Researcher: The target is a TonB family protein from Hymenobacter, possibly a single domain of it: MKHCSGCRYPVYKDGGVEGMLWAIGKNVRFPEHLQKDGKVFVQFTINEQGQVRNAVVKQGFRPDADSAAVRAVRLLGEFTPALDAQGRPIAVRQTVPVTFSLQ

The starting nanobody, numbered sequentially along its chain, is: QVQLVESGGGLVQAGGSLRLSCAASGRTSGLYVMGWFRQAPGKERESVAAISLSGSWTHYADSVKGRFTISRDNSKNTVYLQMNSLKPEDTAVYYCAAAGRKQQQQGEWTMYWGQGTQVTVSS

Modeller: Every structure and binding effect discussed here is computed, not measured.

Researcher: The first step edits the nanobody with A50Y, A99V and W109L. A50 in CDR2 touches the target's W22. In CDR3, A99 touches target L21, while W109 lies against V17, L21 and P97 and forms a backbone hydrogen bond to T99.

Modeller: This is predicted to bind far worse, with no reliable pose. Tyrosine may crowd W22, and leucine offers less surface than tryptophan.

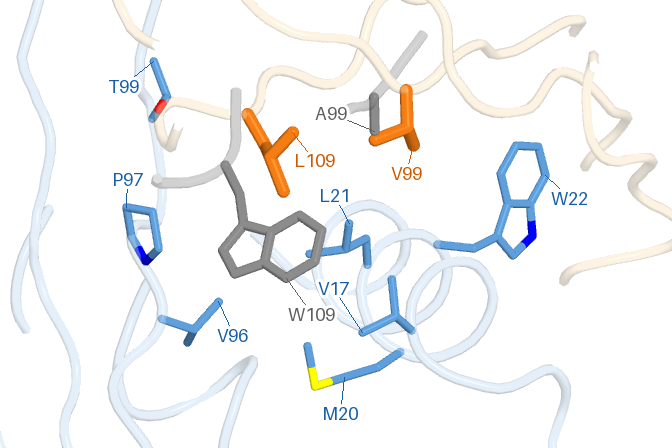
W109L and A99V near target V17, L21 and P97, with old side chains gray, new ones orange and target residues blue. Throughout, dashed lines are the polar contacts of just the one model drawn; a bond that most other predictions lack is treated as absent in the text.

Researcher: What about Y32L, S52T, Q103P and W109Y? In CDR1, Y32 touches target V17 and E18. S52 in CDR2 meets E18, Q103 in CDR3 has no lasting contact, and W109 covers V17, L21 and P97.

Modeller: A predicted gain, so all four carry forward. L32 and T52 touch E18, P103 stays free, and Y109 keeps V17 and L21 but loses P97 and the T99 bond. These contacts don't explain the gain.

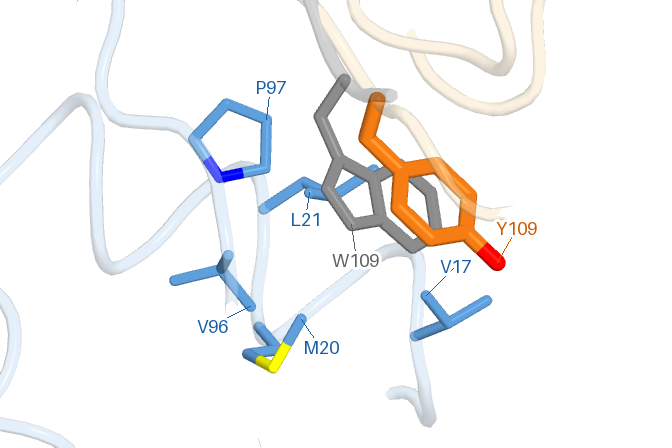
W109Y beside target V17, L21 and P97.

Researcher: On that design, take A97D, Y109V and M111S in CDR3. A97 touches target W22, Y109 touches V17 and L21, and M111 meets W22 and G25.

Modeller: The predicted loss is large. V109 and S111 make backbone hydrogen bonds with the target's strand region around T99, but give up V17 and W22 respectively. D97 presses a charge against W22, which is probably costly.

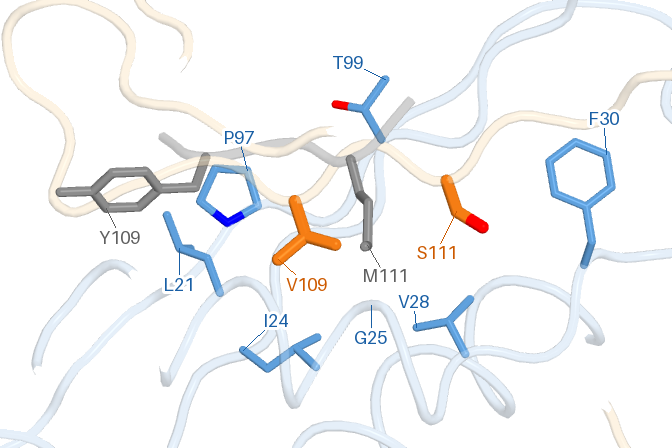
Y109V and M111S near target L21, F30 and T99, with the old binder laid onto the new pose.

Researcher: And L32R, A99D, K102S and Y109F? L32 touches target E18, A99 touches L21, K102 sits near the like-charged K39, and Y109 meets V17 and L21.

Modeller: Predicted binding is much worse, although R32 forms a salt bridge with E18, S102 removes the like charge, and F109 keeps its contacts and adds a backbone bond to T99. D99 only grazes L21, where a carboxylate likely suits the nonpolar surface poorly.

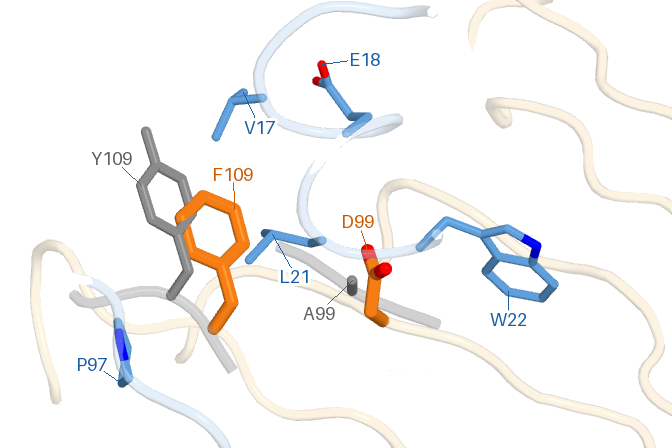
Y109F and A99D near target V17, L21 and W22.

Researcher: Next come V33R, T52H and G100M. V33 in CDR1 rests on target E18 and W22, T52 touches E18, and G100 in CDR3 brushes L21.

Modeller: A large predicted loss, with no dependable pose. All three add bulk against the target's helix, where space may be short.

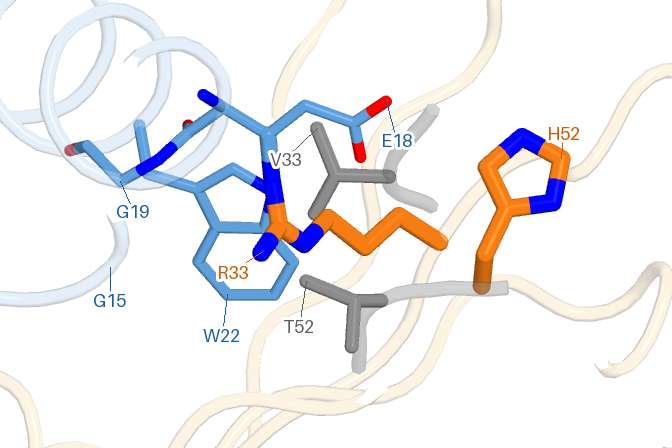
V33R and T52H near target E18 and W22.

Researcher: How do V33F, M34R and A97D fare? V33 meets target E18 and W22, M34 grazes W22, and A97 sits against it.

Modeller: They are predicted to bind far worse, and the placement is uncertain. A bulky ring and new charges around W22 could each interfere. Position 34 also usually faces a nanobody's core, which arginine would suit badly.

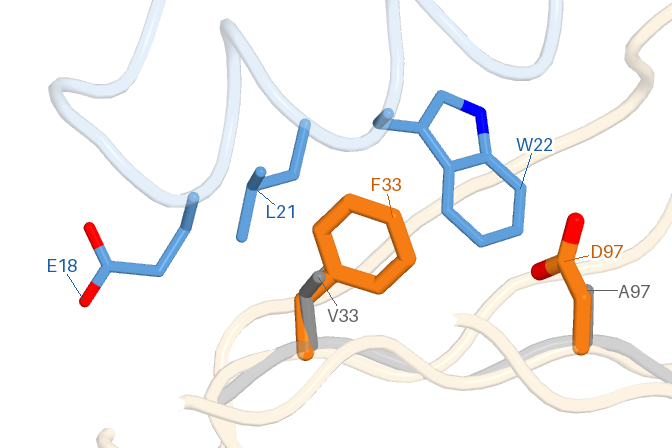
V33F and A97D near target L21 and W22, with the variant laid onto the earlier pose.

Researcher: Consider G35F, Y109H and T110S. G35 lightly touches target W22, Y109 lies on V17 and L21, and T110 skims T99.

Modeller: The prediction is a heavy loss without a trustworthy pose. Phenylalanine may fill space that W22 needs, and histidine is a more polar partner for L21.

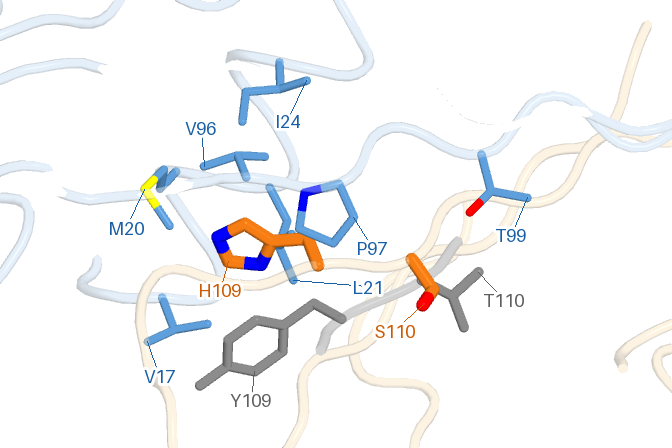
Y109H and T110S near target V17, L21 and T99.

Researcher: What of G30L, A99I and E108D? G30 in CDR1 has no stable contact, A99 touches target L21, and E108 in CDR3 forms a salt bridge with K39.

Modeller: This is predicted to bind better and becomes the best design so far. I99 reaches W22 as well as L21, and D108 lies against K39 while keeping the bridge. L30 stays free, M111 gains a backbone bond to target Q103, and Y109 loses V17. Fuller nonpolar packing and a snug charge pair are plausible reasons, though neither is isolated.

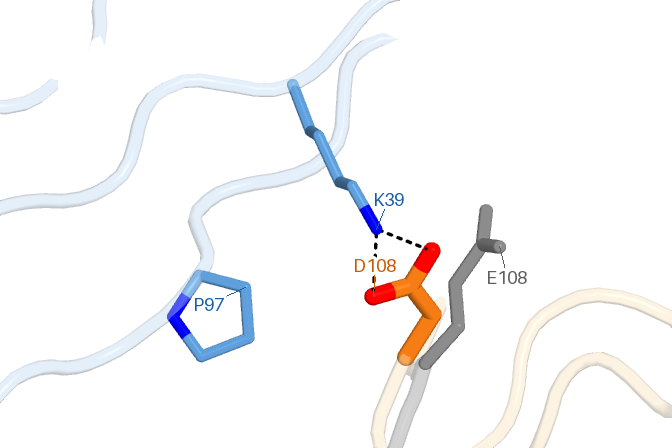
E108D beside target K39 and P97, with the old binder laid onto the new pose.

Researcher: From there, take M34A, W57E, I99M and Y112K. W57 in CDR2 hydrogen-bonds to target D14 and covers it along with G15, G19 and W22. I99 meets L21 and W22, while M34 grazes W22 and Y112 grazes target Q103.

Modeller: A large predicted loss, and no pose is convincing. Glutamate would trade a broad ring for a negative charge near D14 and E18, a likely contributor.

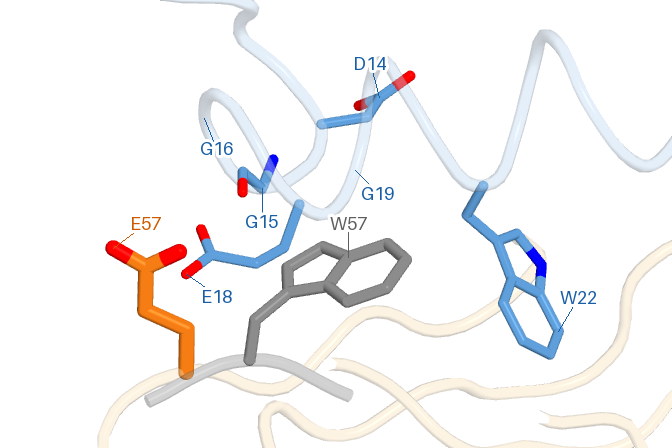
W57E near target D14, E18 and W22.

Researcher: And V33E, T52S, I99S and T110I? V33 touches target E18 and W22, T52 touches E18, I99 meets L21 and W22, and T110 skims T99, S101 and Q103.

Modeller: Predicted binding falls sharply. E33 and S52 keep their partners, S99 only brushes L21, I110 loses contact, and M111's bond to Q103 disappears. Repulsion between E33 and E18 and thinner packing at 99 may both matter.

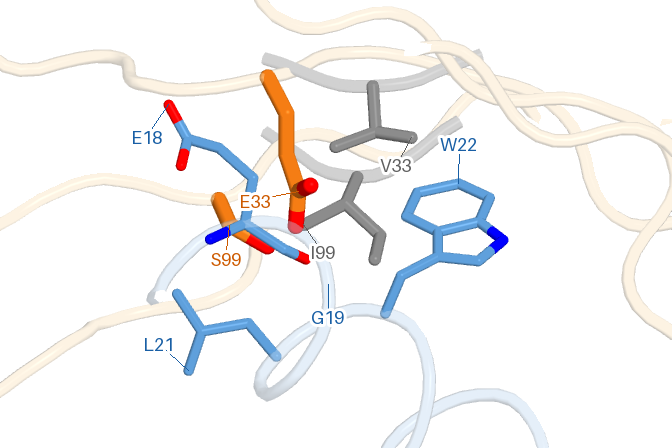
V33E and I99S near target E18, L21 and W22.

Researcher: Now V33T, I99L, D108L and Y112F. V33 rests on target E18 and W22, I99 on L21 and W22, D108 pairs with K39, and Y112 grazes Q103.

Modeller: This is predicted to bind much worse. T33 loses E18 and L99 loses W22, while F112 changes little. L108 touches K39 and P97 but cannot form a salt bridge. These losses apparently outweigh a new bond from W57 to D14's backbone.

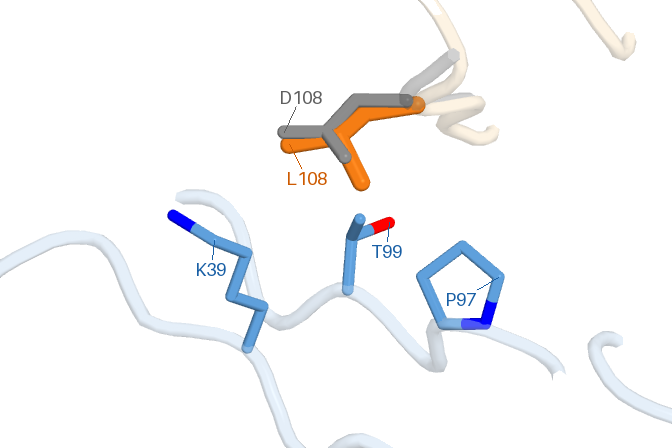
D108L beside target K39 and P97.

Researcher: What about Q105D, Q106S and G107D in CDR3? Neither glutamine holds a contact, and G107 brushes target P97.

Modeller: Predicted binding is about unchanged, so the edits aren't kept. The new residues stay similarly detached, which may explain it, although T110 gains a hydrogen bond to target S101.

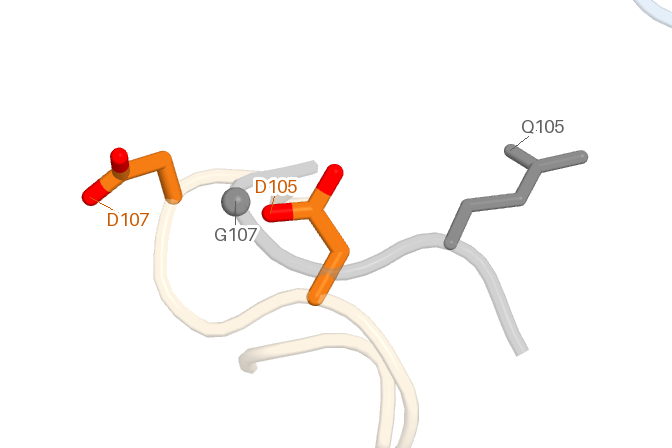
G107D and Q105D, with no target residue close enough to draw.

Researcher: Suppose Q105D and G107D come with R101E instead. R101, like Q105, has no steady partner, and G107 brushes target P97.

Modeller: That gives a predicted loss. E101 and D105 stay free, D107 skims P97, and T110 again bonds to target S101, so the contacts offer no explanation.

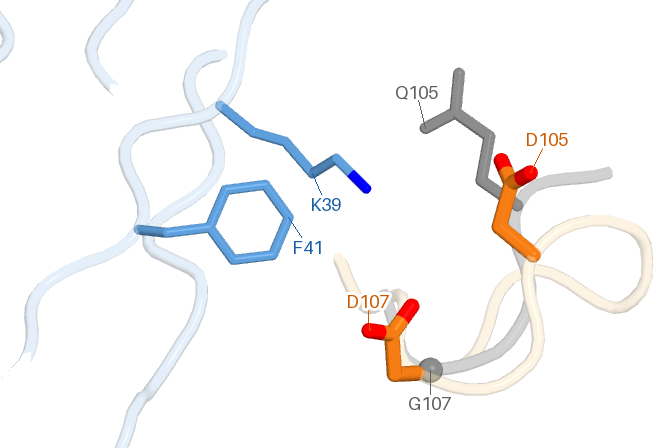
G107D and Q105D with target K39 and F41.

Researcher: Next are L32Y, V33N and D108E. L32 now only grazes target E18, V33 meets E18 and W22, and D108 pairs with K39.

Modeller: The predicted loss is large, with no reliable placement. Y32 and E108 both belonged to the starting interface, which casts suspicion on polar N33 beside W22, though it isn't tested alone.

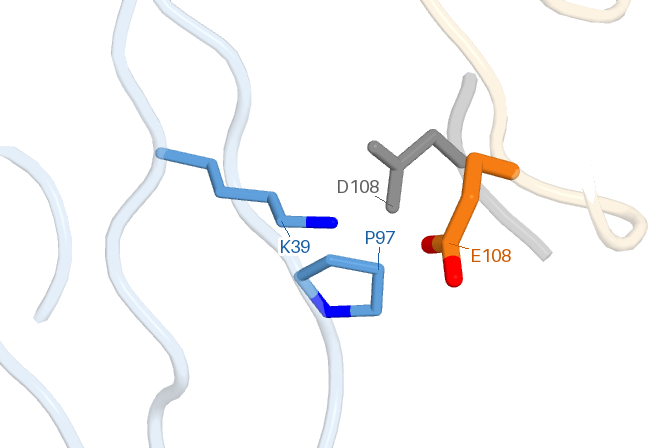
D108E near target K39 and P97, with the variant laid onto the earlier pose.

Researcher: And L32M, G35L and D108S? L32 skims target E18, G35 skims W22, and D108 bridges to K39.

Modeller: They are predicted to bind far worse, and the pose is unresolved. Serine removes the charge facing K39, and leucine, like phenylalanine earlier, may be too big for position 35.

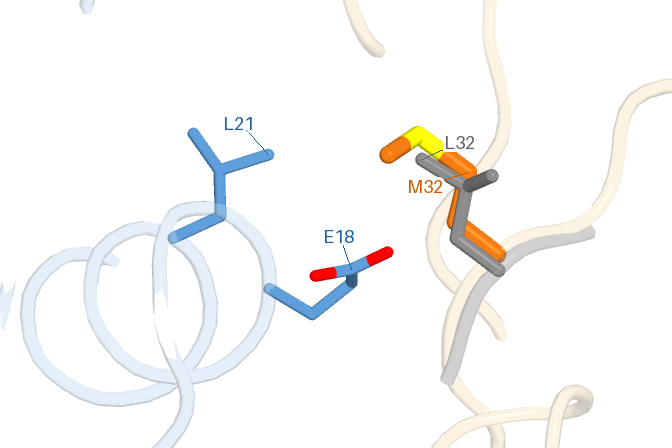
L32M near target E18 and L21.

Researcher: Take A97W, D108S and Y109F. A97 touches target W22, D108 pairs with K39, and Y109 meets L21 and now has a backbone bond to T99.

Modeller: A steep predicted loss, with no credible pose. Tryptophan at 97 probably crowds W22, and the charge pairing with K39 is again forfeited.

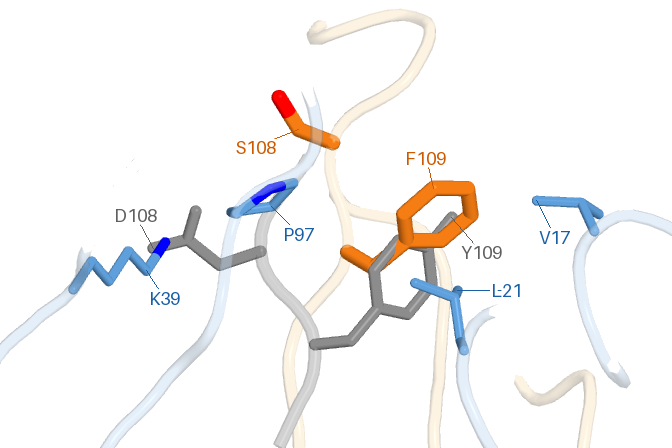
Y109F and D108S near target L21, K39 and P97.

Researcher: How about R101E, K102N and G107D? R101 has no lasting contact, K102 grazes target T99, and G107 brushes P97.

Modeller: This is predicted to bind better, and all three carry forward. E101 and N102 stay free, and D107 skims T95 and P97. Nearby, D108 gains target F41, Y109 regains V17 and shifts its backbone bond from T99 to K39, and M111 loses its Q103 bond. The loop seems to settle differently, perhaps helped by less positive charge near K39. R101E and G107D also appeared in a predicted loss, so context matters.

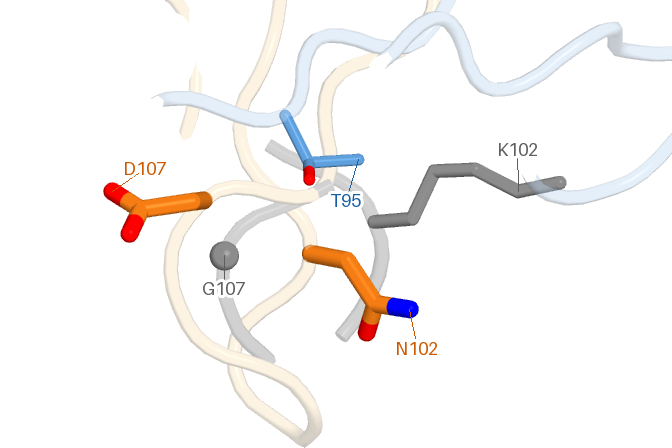
G107D and K102N with target T95, with the old binder laid onto the new pose.

Researcher: On that design, consider W57H, H59F and T110P. W57 bonds to target D14 and covers G15, G19 and W22, H59 grazes W22, and T110 now lies against K39 and hydrogen-bonds to it.

Modeller: Predicted binding is far worse, and the pose moves. H57 keeps D14 and G15 but loses G19 and W22, while F59 touches D14 and G19. P110 leaves K39, the D108 salt bridge breaks, and framework residues F37 and E44 lose target G25 and R29 respectively. New bonds from S54 to target E18 and D108 to T99 apparently cannot compensate.

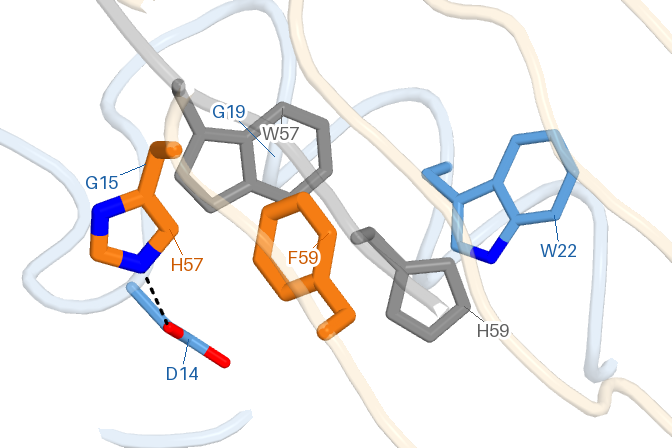
W57H and H59F near target D14, G19 and W22.

Researcher: Which design comes out best overall?

Modeller: It carries G30L, Y32L, S52T, A99I, R101E, K102N, Q103P, G107D, E108D and W109Y, and is predicted to bind far better than the start, with a confident interface: QVQLVESGGGLVQAGGSLRLSCAASGRTSLLLVMGWFRQAPGKERESVAAITLSGSWTHYADSVKGRFTISRDNSKNTVYLQMNSLKPEDTAVYYCAAIGENPQQQDDYTMYWGQGTQVTVSS

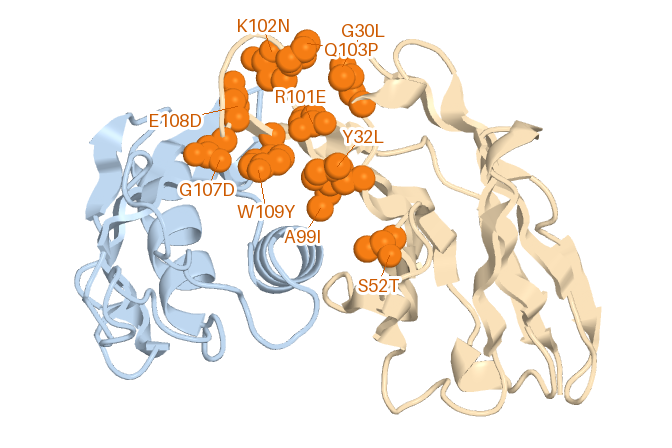
The whole final complex, with the target pale blue, the binder pale orange and changed side chains as orange spheres.

Researcher: What does this target want from a binder?

Modeller: The predictions favor close, mostly nonpolar packing around the target's helical W22 and L21. The binder supplies small side chains at A50 and A97, branched ones at V33 and I99, flexible M111, and rings at F37, W57 and Y109, with G35 seemingly leaving room. Polar contacts frame this patch: binder S47 bonds to target W22, W57 to D14 and E44 to R29, while acidic D108 and the hydroxyl-bearing T110 hold K39.

Because edits came in groups, individual preferences remain inferences. The predictions disfavor bulk at 35, 50 and 97, charge at 33, 97 and 99, shrinking W57, and removing the acid at 108.